# Substitutions in a minibinder against a helicase C-terminal domain-containing protein

The target is a helicase C-terminal domain-containing protein from Candidatus Uhrbacteria.

Target sequence: MSTGKWYHGRMSHTPTYQCTLFAREFTPHILDIAKRQTHPVVVCVKSKHAVEAIHRAARHCGLRSDRLHANRPTAKQRRAHEAFHTGALDMLVVTPRALADWPLSCCHTALLAGAIDADAYQTAALSAPRHILILRTPSQDQAMRDLEATHSVRLLPVSLPRPALVAVAVNLSRSWRGVLRRHRVCSVRV

Starting binder: MTKREKEIKKELKKIYDKNYKNAKKNSKKTGKPYYARKPSKEELEEILNEEAKDFIEEIEELDK

Predicted complex (target, then binder):
Amino acid sequence: MSTGKWYHGRMSHTPTYQCTLFAREFTPHILDIAKRQTHPVVVCVKSKHAVEAIHRAARHCGLRSDRLHANRPTAKQRRAHEAFHTGALDMLVVTPRALADWPLSCCHTALLAGAIDADAYQTAALSAPRHILILRTPSQDQAMRDLEATHSVRLLPVSLPRPALVAVAVNLSRSWRGVLRRHRVCSVRV
Amino acid sequence: MTKREKEIKKELKKIYDKNYKNAKKNSKKTGKPYYARKPSKEELEEILNEEAKDFIEEIEELDK
Repeated sequence: MSTGKWYHGRMSHTPTYQCTLFAREFTPHILDIAKRQTHPVVVCVKSKHAVEAIHRAARHCGLRSDRLHANRPTAKQRRAHEAFHTGALDMLVVTPRALADWPLSCCHTALLAGAIDADAYQTAALSAPRHILILRTPSQDQAMRDLEATHSVRLLPVSLPRPALVAVAVNLSRSWRGVLRRHRVCSVRV
Repeated sequence: MTKREKEIKKELKKIYDKNYKNAKKNSKKTGKPYYARKPSKEELEEILNEEAKDFIEEIEELDK
């Protein structure tokens, strides 16, 4: 695969790629990929907090986005799941557990980012995507080797082009946490 | 819409507006685009209403 493009083709089961980034670069790259893809992308991240942060950043950039995690009502999760399959979304942001609870019947590209392990990879692979891309940090070499061994898969290194200037994701998360803090109420006894 | 929801929505709109302004400045400075499609006024209103409700639900869960 040439620099600046990820590999596309049929080599074995699900073609799986890895790209080494600093953690702060994950969201800009996720948004850039979703912007460029003609098919909706599923984005799998470990925590509900990260799911919400990426989803909010996507909406700020004009992407059609929704999300799945355990803290959302079942009706809203069903709605998001349906919207993905009808082509109403550019991206769907999920935790591994939510993806297991809400399997996708059509998935072209799955992005895995952050502290992704072999179980999360297996869950994403069960959705039968055409391609899996793992965004990983330099410190995750052993985790990636463990993933390769567990699933008998080779993670092909790729480079991604520099993302569009959508640094909104980082600042937006911090701003949202500020709103949350200002509106929390300590209990006041009568 | 409750008074609390209106307050949160107002703060969220301020955050959206600030981020949009900053992204536009950076886009002009670097020549890079900053969004796939600018939300319409109606779309932004729907986004802010939903986000305000989601924040209230999260706050209430944390304050239990």

All structures and binding effects described here are computed, and none has been measured.

## Mutant 1

The binder takes Tyr34→Met, Glu50→Ile, Glu58→Asp and Ile59→Gln. In its second helix, Glu50 forms salt bridges with target Arg59 and Arg67, and Ile59 rests against target Leu180, His183 and Arg184. Glu58 and the loop residue Tyr34 only graze the target.

Computed binding is about unchanged, so the starting design remains the current lead. The binder shifts, with Gln59 keeping only the Leu180 contact. Position 50 loses its salt bridges, but binder Asp54 gains one to target Arg59, which may compensate.

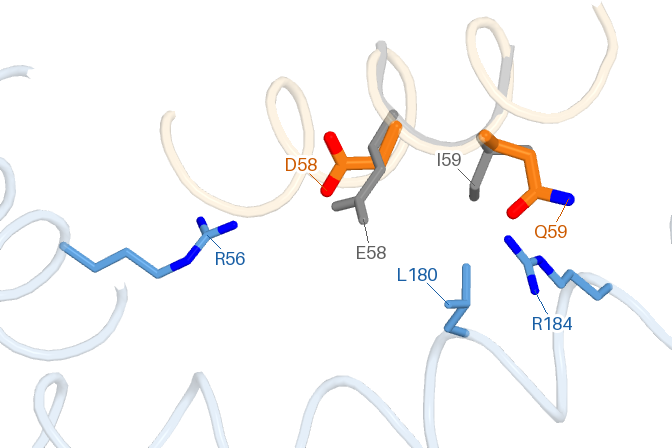
Ile59→Gln and Glu58→Asp near target Arg56, Leu180 and Arg184, with the old binder overlaid on the new pose (old side chains gray, new orange, target residues blue). Each close-up shows one of several predicted models, with close polar atoms joined by dashes; some don't hold up in repeat predictions, and the text doesn't count them.

## Mutant 2

Ile56→Val shortens a residue in the binder's second helix that has no lasting contact with the target.

The mutant is more likely to bind, by the model, and becomes the current lead. Val56 also stays off the target. Its neighbor Phe55 now meets target Arg56, while binder Asn19 and Pro39 lose target Val168 and Gly62, respectively. The benefit is probably indirect, perhaps from a change in how the helix sits.

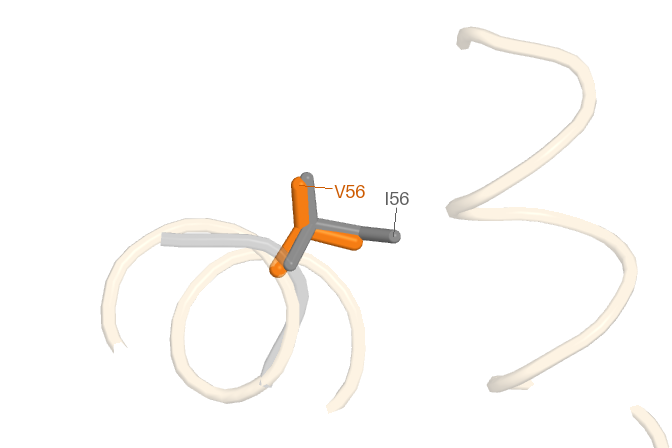
Ile56→Val, with no target residue near enough to be drawn.

## Mutant 3

Asn19→Asp, Glu50→Gln and Ile59→Leu come together. Asn19, in the binder's first helix, lies against target Leu172. Glu50 pairs with target Arg59, and Ile59 covers target Leu180, His183 and Arg184.

Computed binding goes down sharply, and the mutant is dropped. The model cannot place it reliably, so there are no new contacts to read. The charge added at 19 or removed at 50 could be responsible, as could the altered shape at 59.

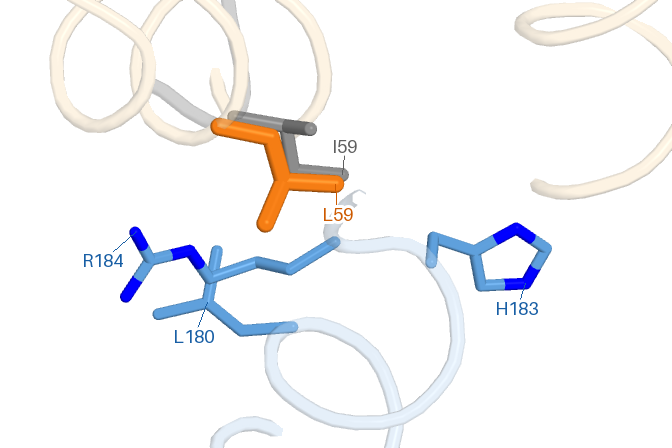
Ile59→Leu overlaid on the earlier pose, with target Leu180, His183 and Arg184.

## Mutant 4

The substitutions are Ala23→Leu and Asn26→Leu in the first helix, Tyr35→Phe in the loop and Ile47→Met in the second helix. On the target, Ala23 grazes Val168, Asn26 contacts Val166, Tyr35 contacts Cys61 and Ile47 contacts Arg59.

By the model, this mutant is far more likely to bind, and all four substitutions enter the current lead. In a shifted pose, Leu23 reaches target Cys61 and Val168, Phe35 adds target Gly62, and Met47 adds target His60, while Leu26 makes only light contact. Binder Asn19 gains a hydrogen bond to the His60 backbone. Fuller nonpolar packing plausibly helps, though no single substitution can be credited from this mutant.

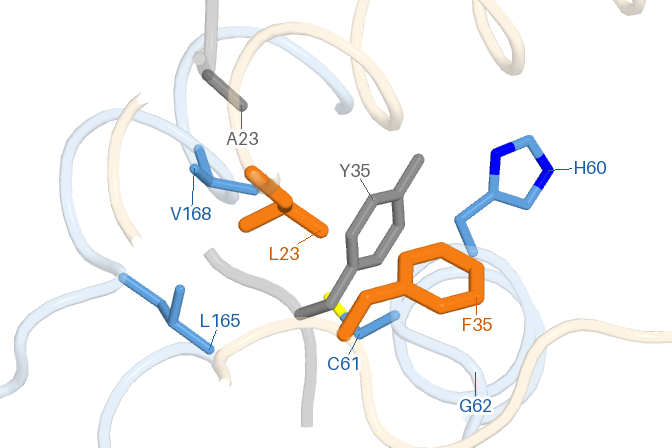
Tyr35→Phe and Ala23→Leu with target His60, Cys61, Gly62, Leu165 and Val168.

## Mutant 5

Glu51→Asp shortens a second-helix side chain that lies along target Arg56 and His60 and hydrogen-bonds to the latter.

Computed binding falls steeply, and Glu51 stays. Asp51 forms salt bridges with target Arg56 and Arg59 but loses His60, and several first-helix contacts rearrange. The reach of glutamate seems to matter in a way that extra salt bridges cannot replace.

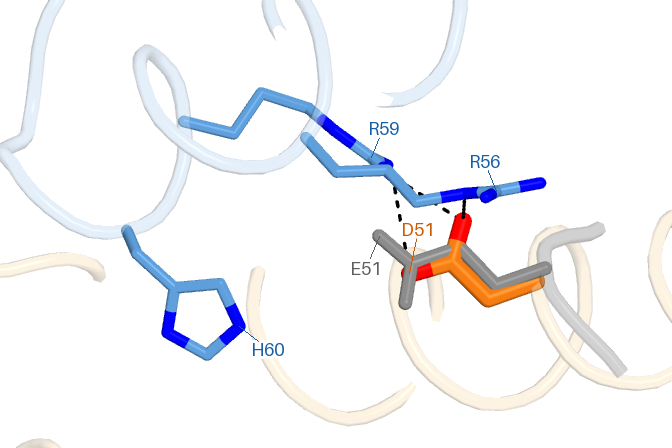
Glu51→Asp with target Arg56, Arg59 and His60.

## Mutant 6

Ile8→Gln puts a polar amide in the first helix, where isoleucine sits against target Val179 and His183.

The model finds the mutant much less likely to bind, and it is set aside. No dependable pose emerges. Glutamine is probably a poor partner for the nonpolar surface that isoleucine covers.

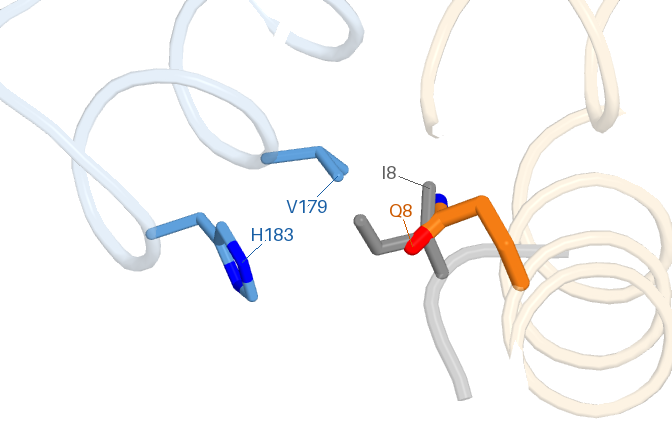
Ile8→Gln with target Val179 and His183.

## Mutant 7

This mutant combines Glu11→Leu and Asn19→Phe in the first helix with Pro33→Glu and Tyr34→Glu in the loop. Glu11 forms a salt bridge with target Arg182 and a hydrogen bond with His183, while Asn19 engages target His60 and Leu172. Pro33 makes a backbone hydrogen bond to target Lys35, and Tyr34 rests on target Ala164 and Leu165.

Computed binding goes down, so the current lead stands. Leu11 contacts target Val179 and His183, Phe19 spreads over target His60, Cys61, Val168 and Leu172, and Glu34 takes over the bond to Lys35. The added nonpolar contact may not repay the lost polar bonds at 11 and 19 and the lost ring at 34.

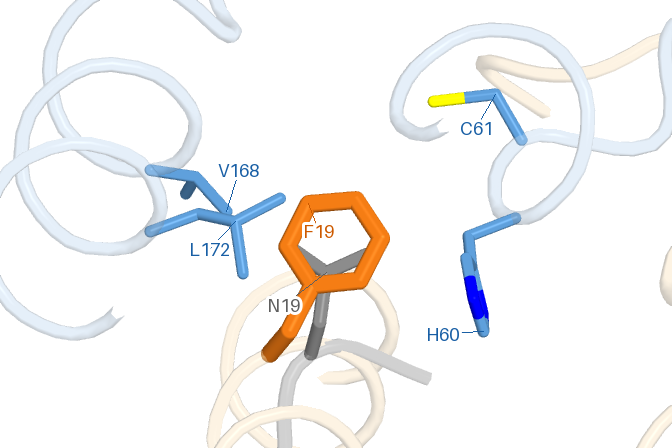
Asn19→Phe with target His60, Cys61, Val168 and Leu172.

## Mutant 8

Lys25→Glu, Phe35→Gln and Glu46→Asp are made together. Phe35 lies against target Cys61 and Gly62, whereas the helical residues Lys25 and Glu46 have no persistent partner on the target.

Computed binding goes up, making this the current lead. Gln35 only brushes target Lys35, and Glu25 and Asp46 stay out of contact. Binder Leu26 settles against target Ala164, and Tyr34 gains a hydrogen bond to target Asp32. The loop may sit better, or a more negative binder may suit this arginine-rich surface, but the effects cannot be separated.

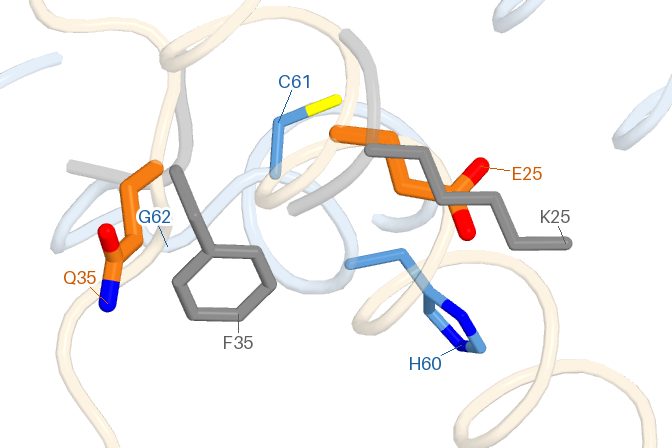
Phe35→Gln and Lys25→Glu with target His60, Cys61 and Gly62.

## Mutant 9

Phe55→Tyr adds a hydroxyl to a second-helix ring nestled among target Arg56, Trp176, Val179 and Leu180.

The result is far less likely to bind, by the model, and Phe55 is kept. Tyr55 retains those neighbors and hydrogen-bonds to the Trp176 backbone, while binder Glu50 loses a salt bridge to target Arg72. The contacts hardly explain so large a drop, although burying the hydroxyl may cost more than its bond returns.

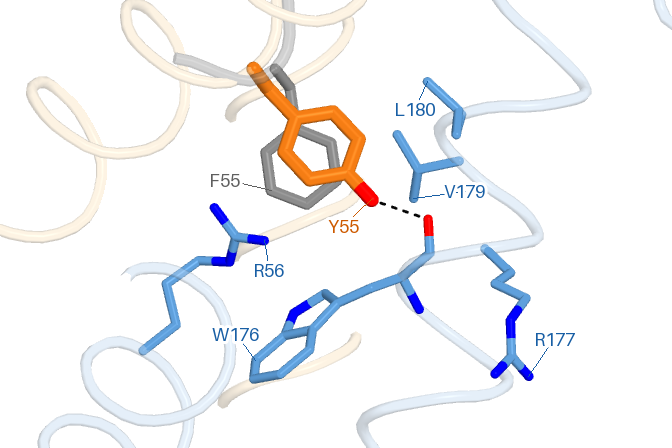
Phe55→Tyr with target Arg56, Trp176, Arg177, Val179 and Leu180.

## Mutant 10

Ile8→Thr, Tyr16→Arg and Leu26→Met all lie in the first helix. On the target, Ile8 touches Val179 and His183, Tyr16 touches His60, and Leu26 touches Ala164.

A large drop in computed binding rules the mutant out, and its position on the target is uncertain. Threonine offers less nonpolar surface, and arginine brings positive charge toward an already basic site. Either could contribute.

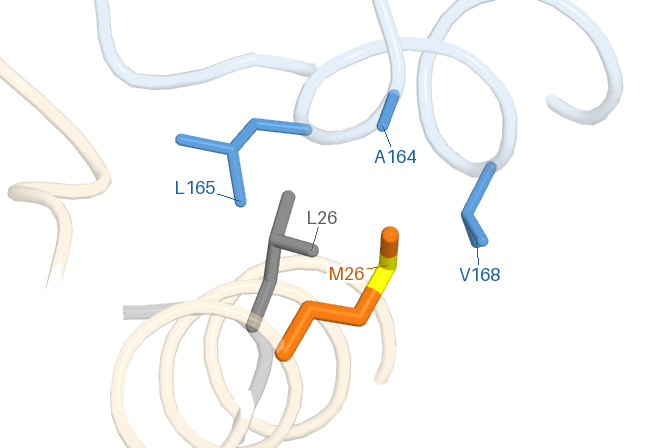
Leu26→Met with target Ala164, Leu165 and Val168.

## Mutant 11

Asn19→Asp is now made alone. Asn19 hydrogen-bonds to the backbone of target His60 and leans on target Leu172.

Binding becomes much less likely, by the model, and Asn19 is retained. There is no trustworthy pose. Aspartate has nearly the same shape but lacks the amide's hydrogen-bond donor and puts a charge beside a leucine. This substitution may be enough to account for mutant 3.

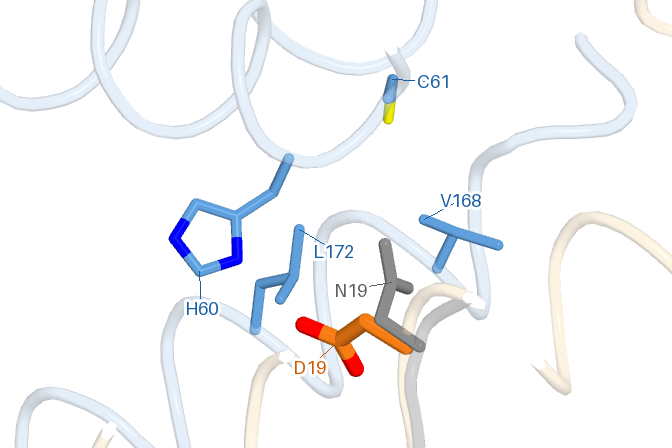
Asn19→Asp overlaid on the earlier pose, with target His60, Cys61, Val168 and Leu172.

## Mutant 12

Asn19→Glu accompanies Met47→Ile and Glu50→Asp. Asn19 engages target His60 and Leu172, Met47 lies across target Arg59 and His60, and Glu50 pairs with target Arg59, Arg67 and Arg72.

Computed binding goes far down, leaving the current lead in place. The model settles on no clear arrangement. An acid at 19 is again a suspect, though shorter reach at 47 and 50 may also matter.

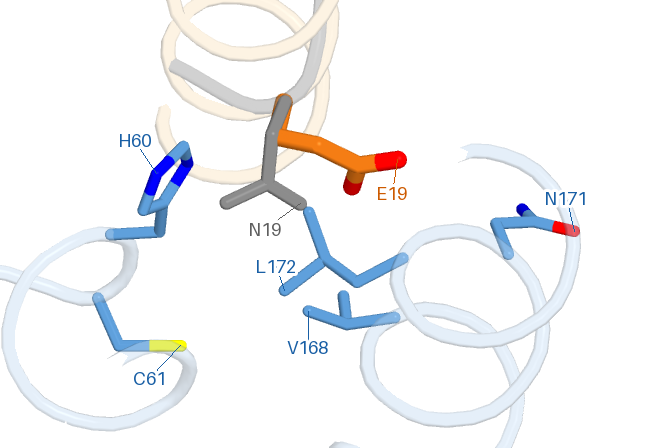
Asn19→Glu overlaid on the earlier pose, with target His60, Cys61, Val168, Asn171 and Leu172.

## Mutant 13

The binder takes Glu11→Gln, Glu50→Lys, Glu58→Pro and Asp63→Tyr. Glu11 bonds to target Arg182 and His183, Glu50 pairs with the arginines around target Arg67, and Glu58 touches target Leu180. Near the binder's end, Asp63 pairs with target Arg184 and hydrogen-bonds to the Val185 backbone.

The model rates this mutant far less likely to bind, and it is discarded. It cannot be positioned with confidence. Removing acids that face arginines probably hurts, and proline may also distort the second helix.

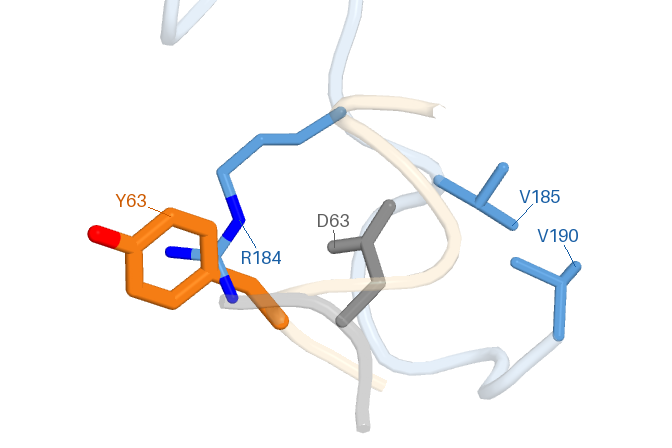
Asp63→Tyr overlaid on the earlier pose, with target Arg184, Val185 and Val190.

## Mutant 14

Glu51→Lys reverses a charge. In the current lead, Glu51 lies along target Arg56, pairs with Arg59 and hydrogen-bonds to His60.

Computed binding drops heavily, so glutamate remains. No reliable pose is found, and the target's arginines probably repel lysine. Together with mutant 5, this suggests that both charge and length count here.

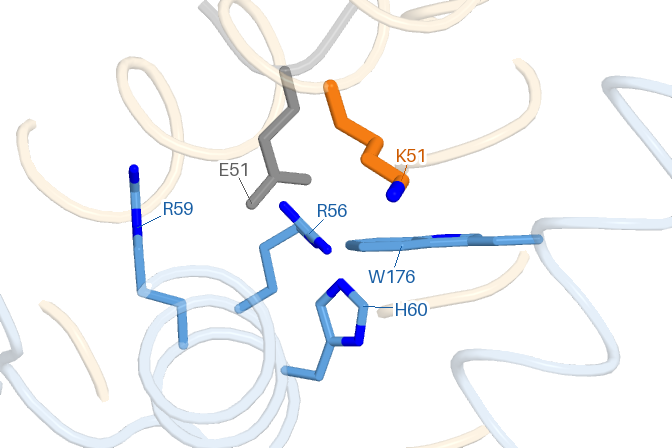
Glu51→Lys with target Arg56, Arg59, His60 and Trp176.

## Mutant 15

Glu11→Lys, Leu26→Val and Glu50→Ser are combined. On the target, Glu11 bonds to Arg182 and His183, Leu26 touches Ala164, and Glu50 pairs with Arg59, Arg67 and Arg72.

By the model, the mutant is much less likely to bind, and nothing carries forward. Its placement is unresolved. Lysine facing target Arg182 is a plausible cause, perhaps compounded by the missing acid at 50.

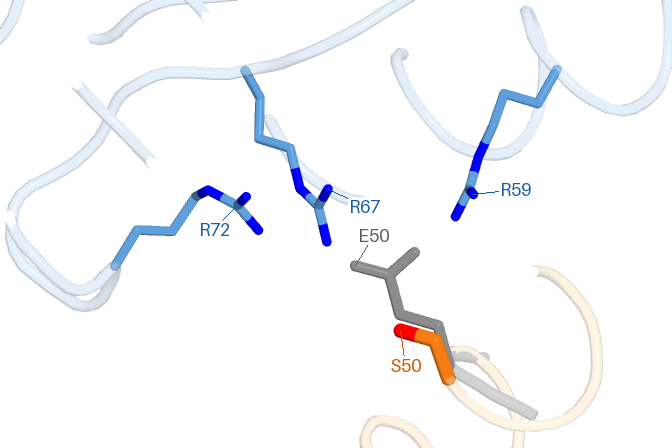
Glu50→Ser overlaid on the earlier pose, with target Arg59, Arg67 and Arg72.

## Mutant 16

Ile8→Thr, on its own, alters the side chain that covers target Val179 and His183.

Computed binding goes down by a wide margin, and Ile8 stays. The model offers no convincing pose. Threonine keeps the branching of isoleucine but is smaller and polar, so, as with glutamine, lost hydrophobic contact is the likely cause.

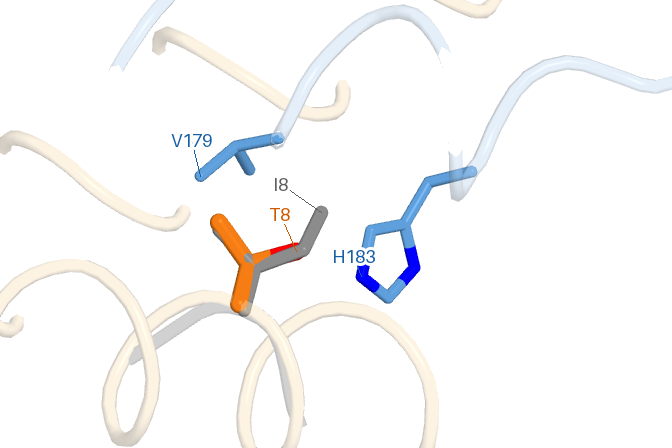
Ile8→Thr overlaid on the earlier pose, with target Val179 and His183.

## Mutant 17

Leu23→Ala restores the starting residue where leucine contacts target Cys61 and Val168.

The reversion is far less likely to bind, by the model, and is not kept. Ala23 makes no lasting contact. Binder Ile8 loses target Val179, Ile15 loses target Trp176, and Asn19 loses its bond to target His60. Leu23 thus appears to seat the whole first helix and probably supplies part of the gain in mutant 4.

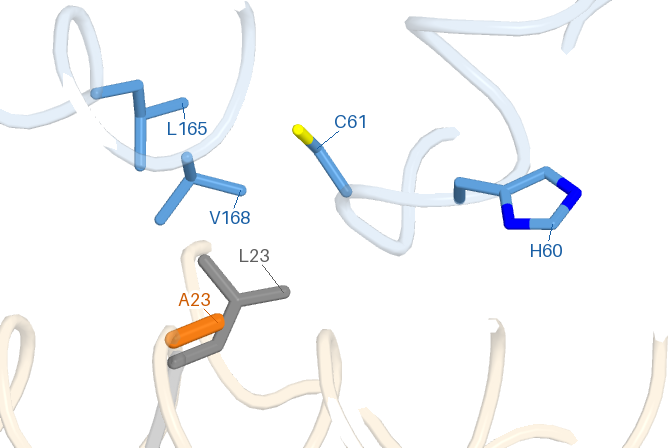
Leu23→Ala with target His60, Cys61, Leu165 and Val168.

## Mutant 18

The substitutions are Ile8→Asp, Leu26→Pro, Tyr34→Met and Phe55→Tyr. Ile8 and Phe55 cover the target helix around Val179, and Leu26 touches target Ala164. Tyr34 hydrogen-bonds to target Asp32 and rests on Ala164 and Leu165.

Computed binding falls sharply, and the current lead holds. No credible pose results. Tyr55 and polar residues at 8 are each already unfavorable alone, and proline may further disrupt the first helix.

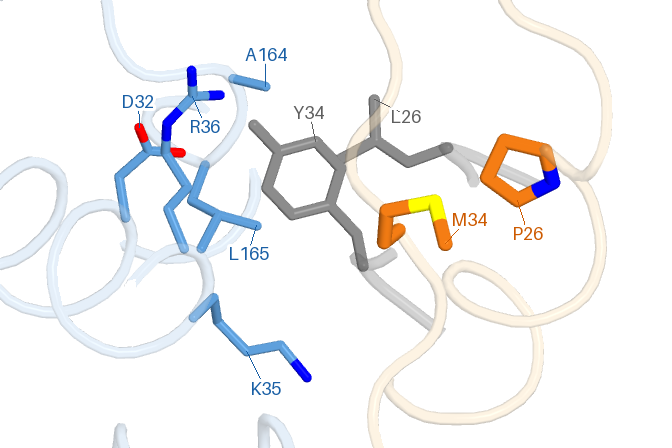
Tyr34→Met and Leu26→Pro overlaid on the earlier pose, with target Asp32, Lys35, Arg36, Ala164 and Leu165.

## What the predictions favor

The best design is mutant 8, which has a confidently predicted interface and is far more likely to bind than the start, by the model. It carries Ala23→Leu, Lys25→Glu, Asn26→Leu, Tyr35→Gln, Glu46→Asp, Ile47→Met and Ile56→Val.

Final binder: MTKREKEIKKELKKIYDKNYKNLKELSKKTGKPYQARKPSKEELEDMLNEEAKDFVEEIEELDK

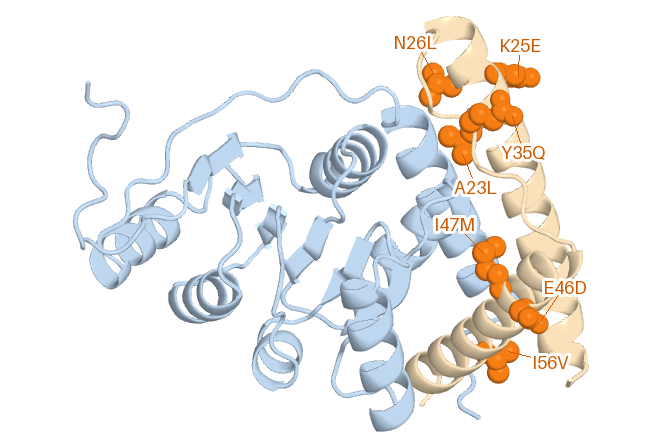
The final complex, with the target pale blue, the binder pale orange and side chains that differ from the start as orange spheres.

The predictions favor nonpolar anchors on both binder helices: Ile8 against target Val179 and His183, Leu23 against target Cys61 and Val168, and Phe55 among target Arg56, Trp176, Val179 and Leu180. At target His60, they favor the neutral amide of binder Asn19 and the full-length acid of Glu51.

Around these positions, binder Glu11, Glu50, Asp54 and Asp63 pair with target arginines. None is tested alone, and mutant 1 tolerates the loss of Glu50, so their individual value is less certain. Binder position 35 does not appear to need a ring.

The changes to avoid, by the model, are polar residues at 8, an acid at 19, alanine at 23, a shorter or positive side chain at 51, and a hydroxyl on the ring at 55. Asp51 and Tyr55 both gain polar bonds while computed binding falls, so a new bond alone is a poor guide at this interface.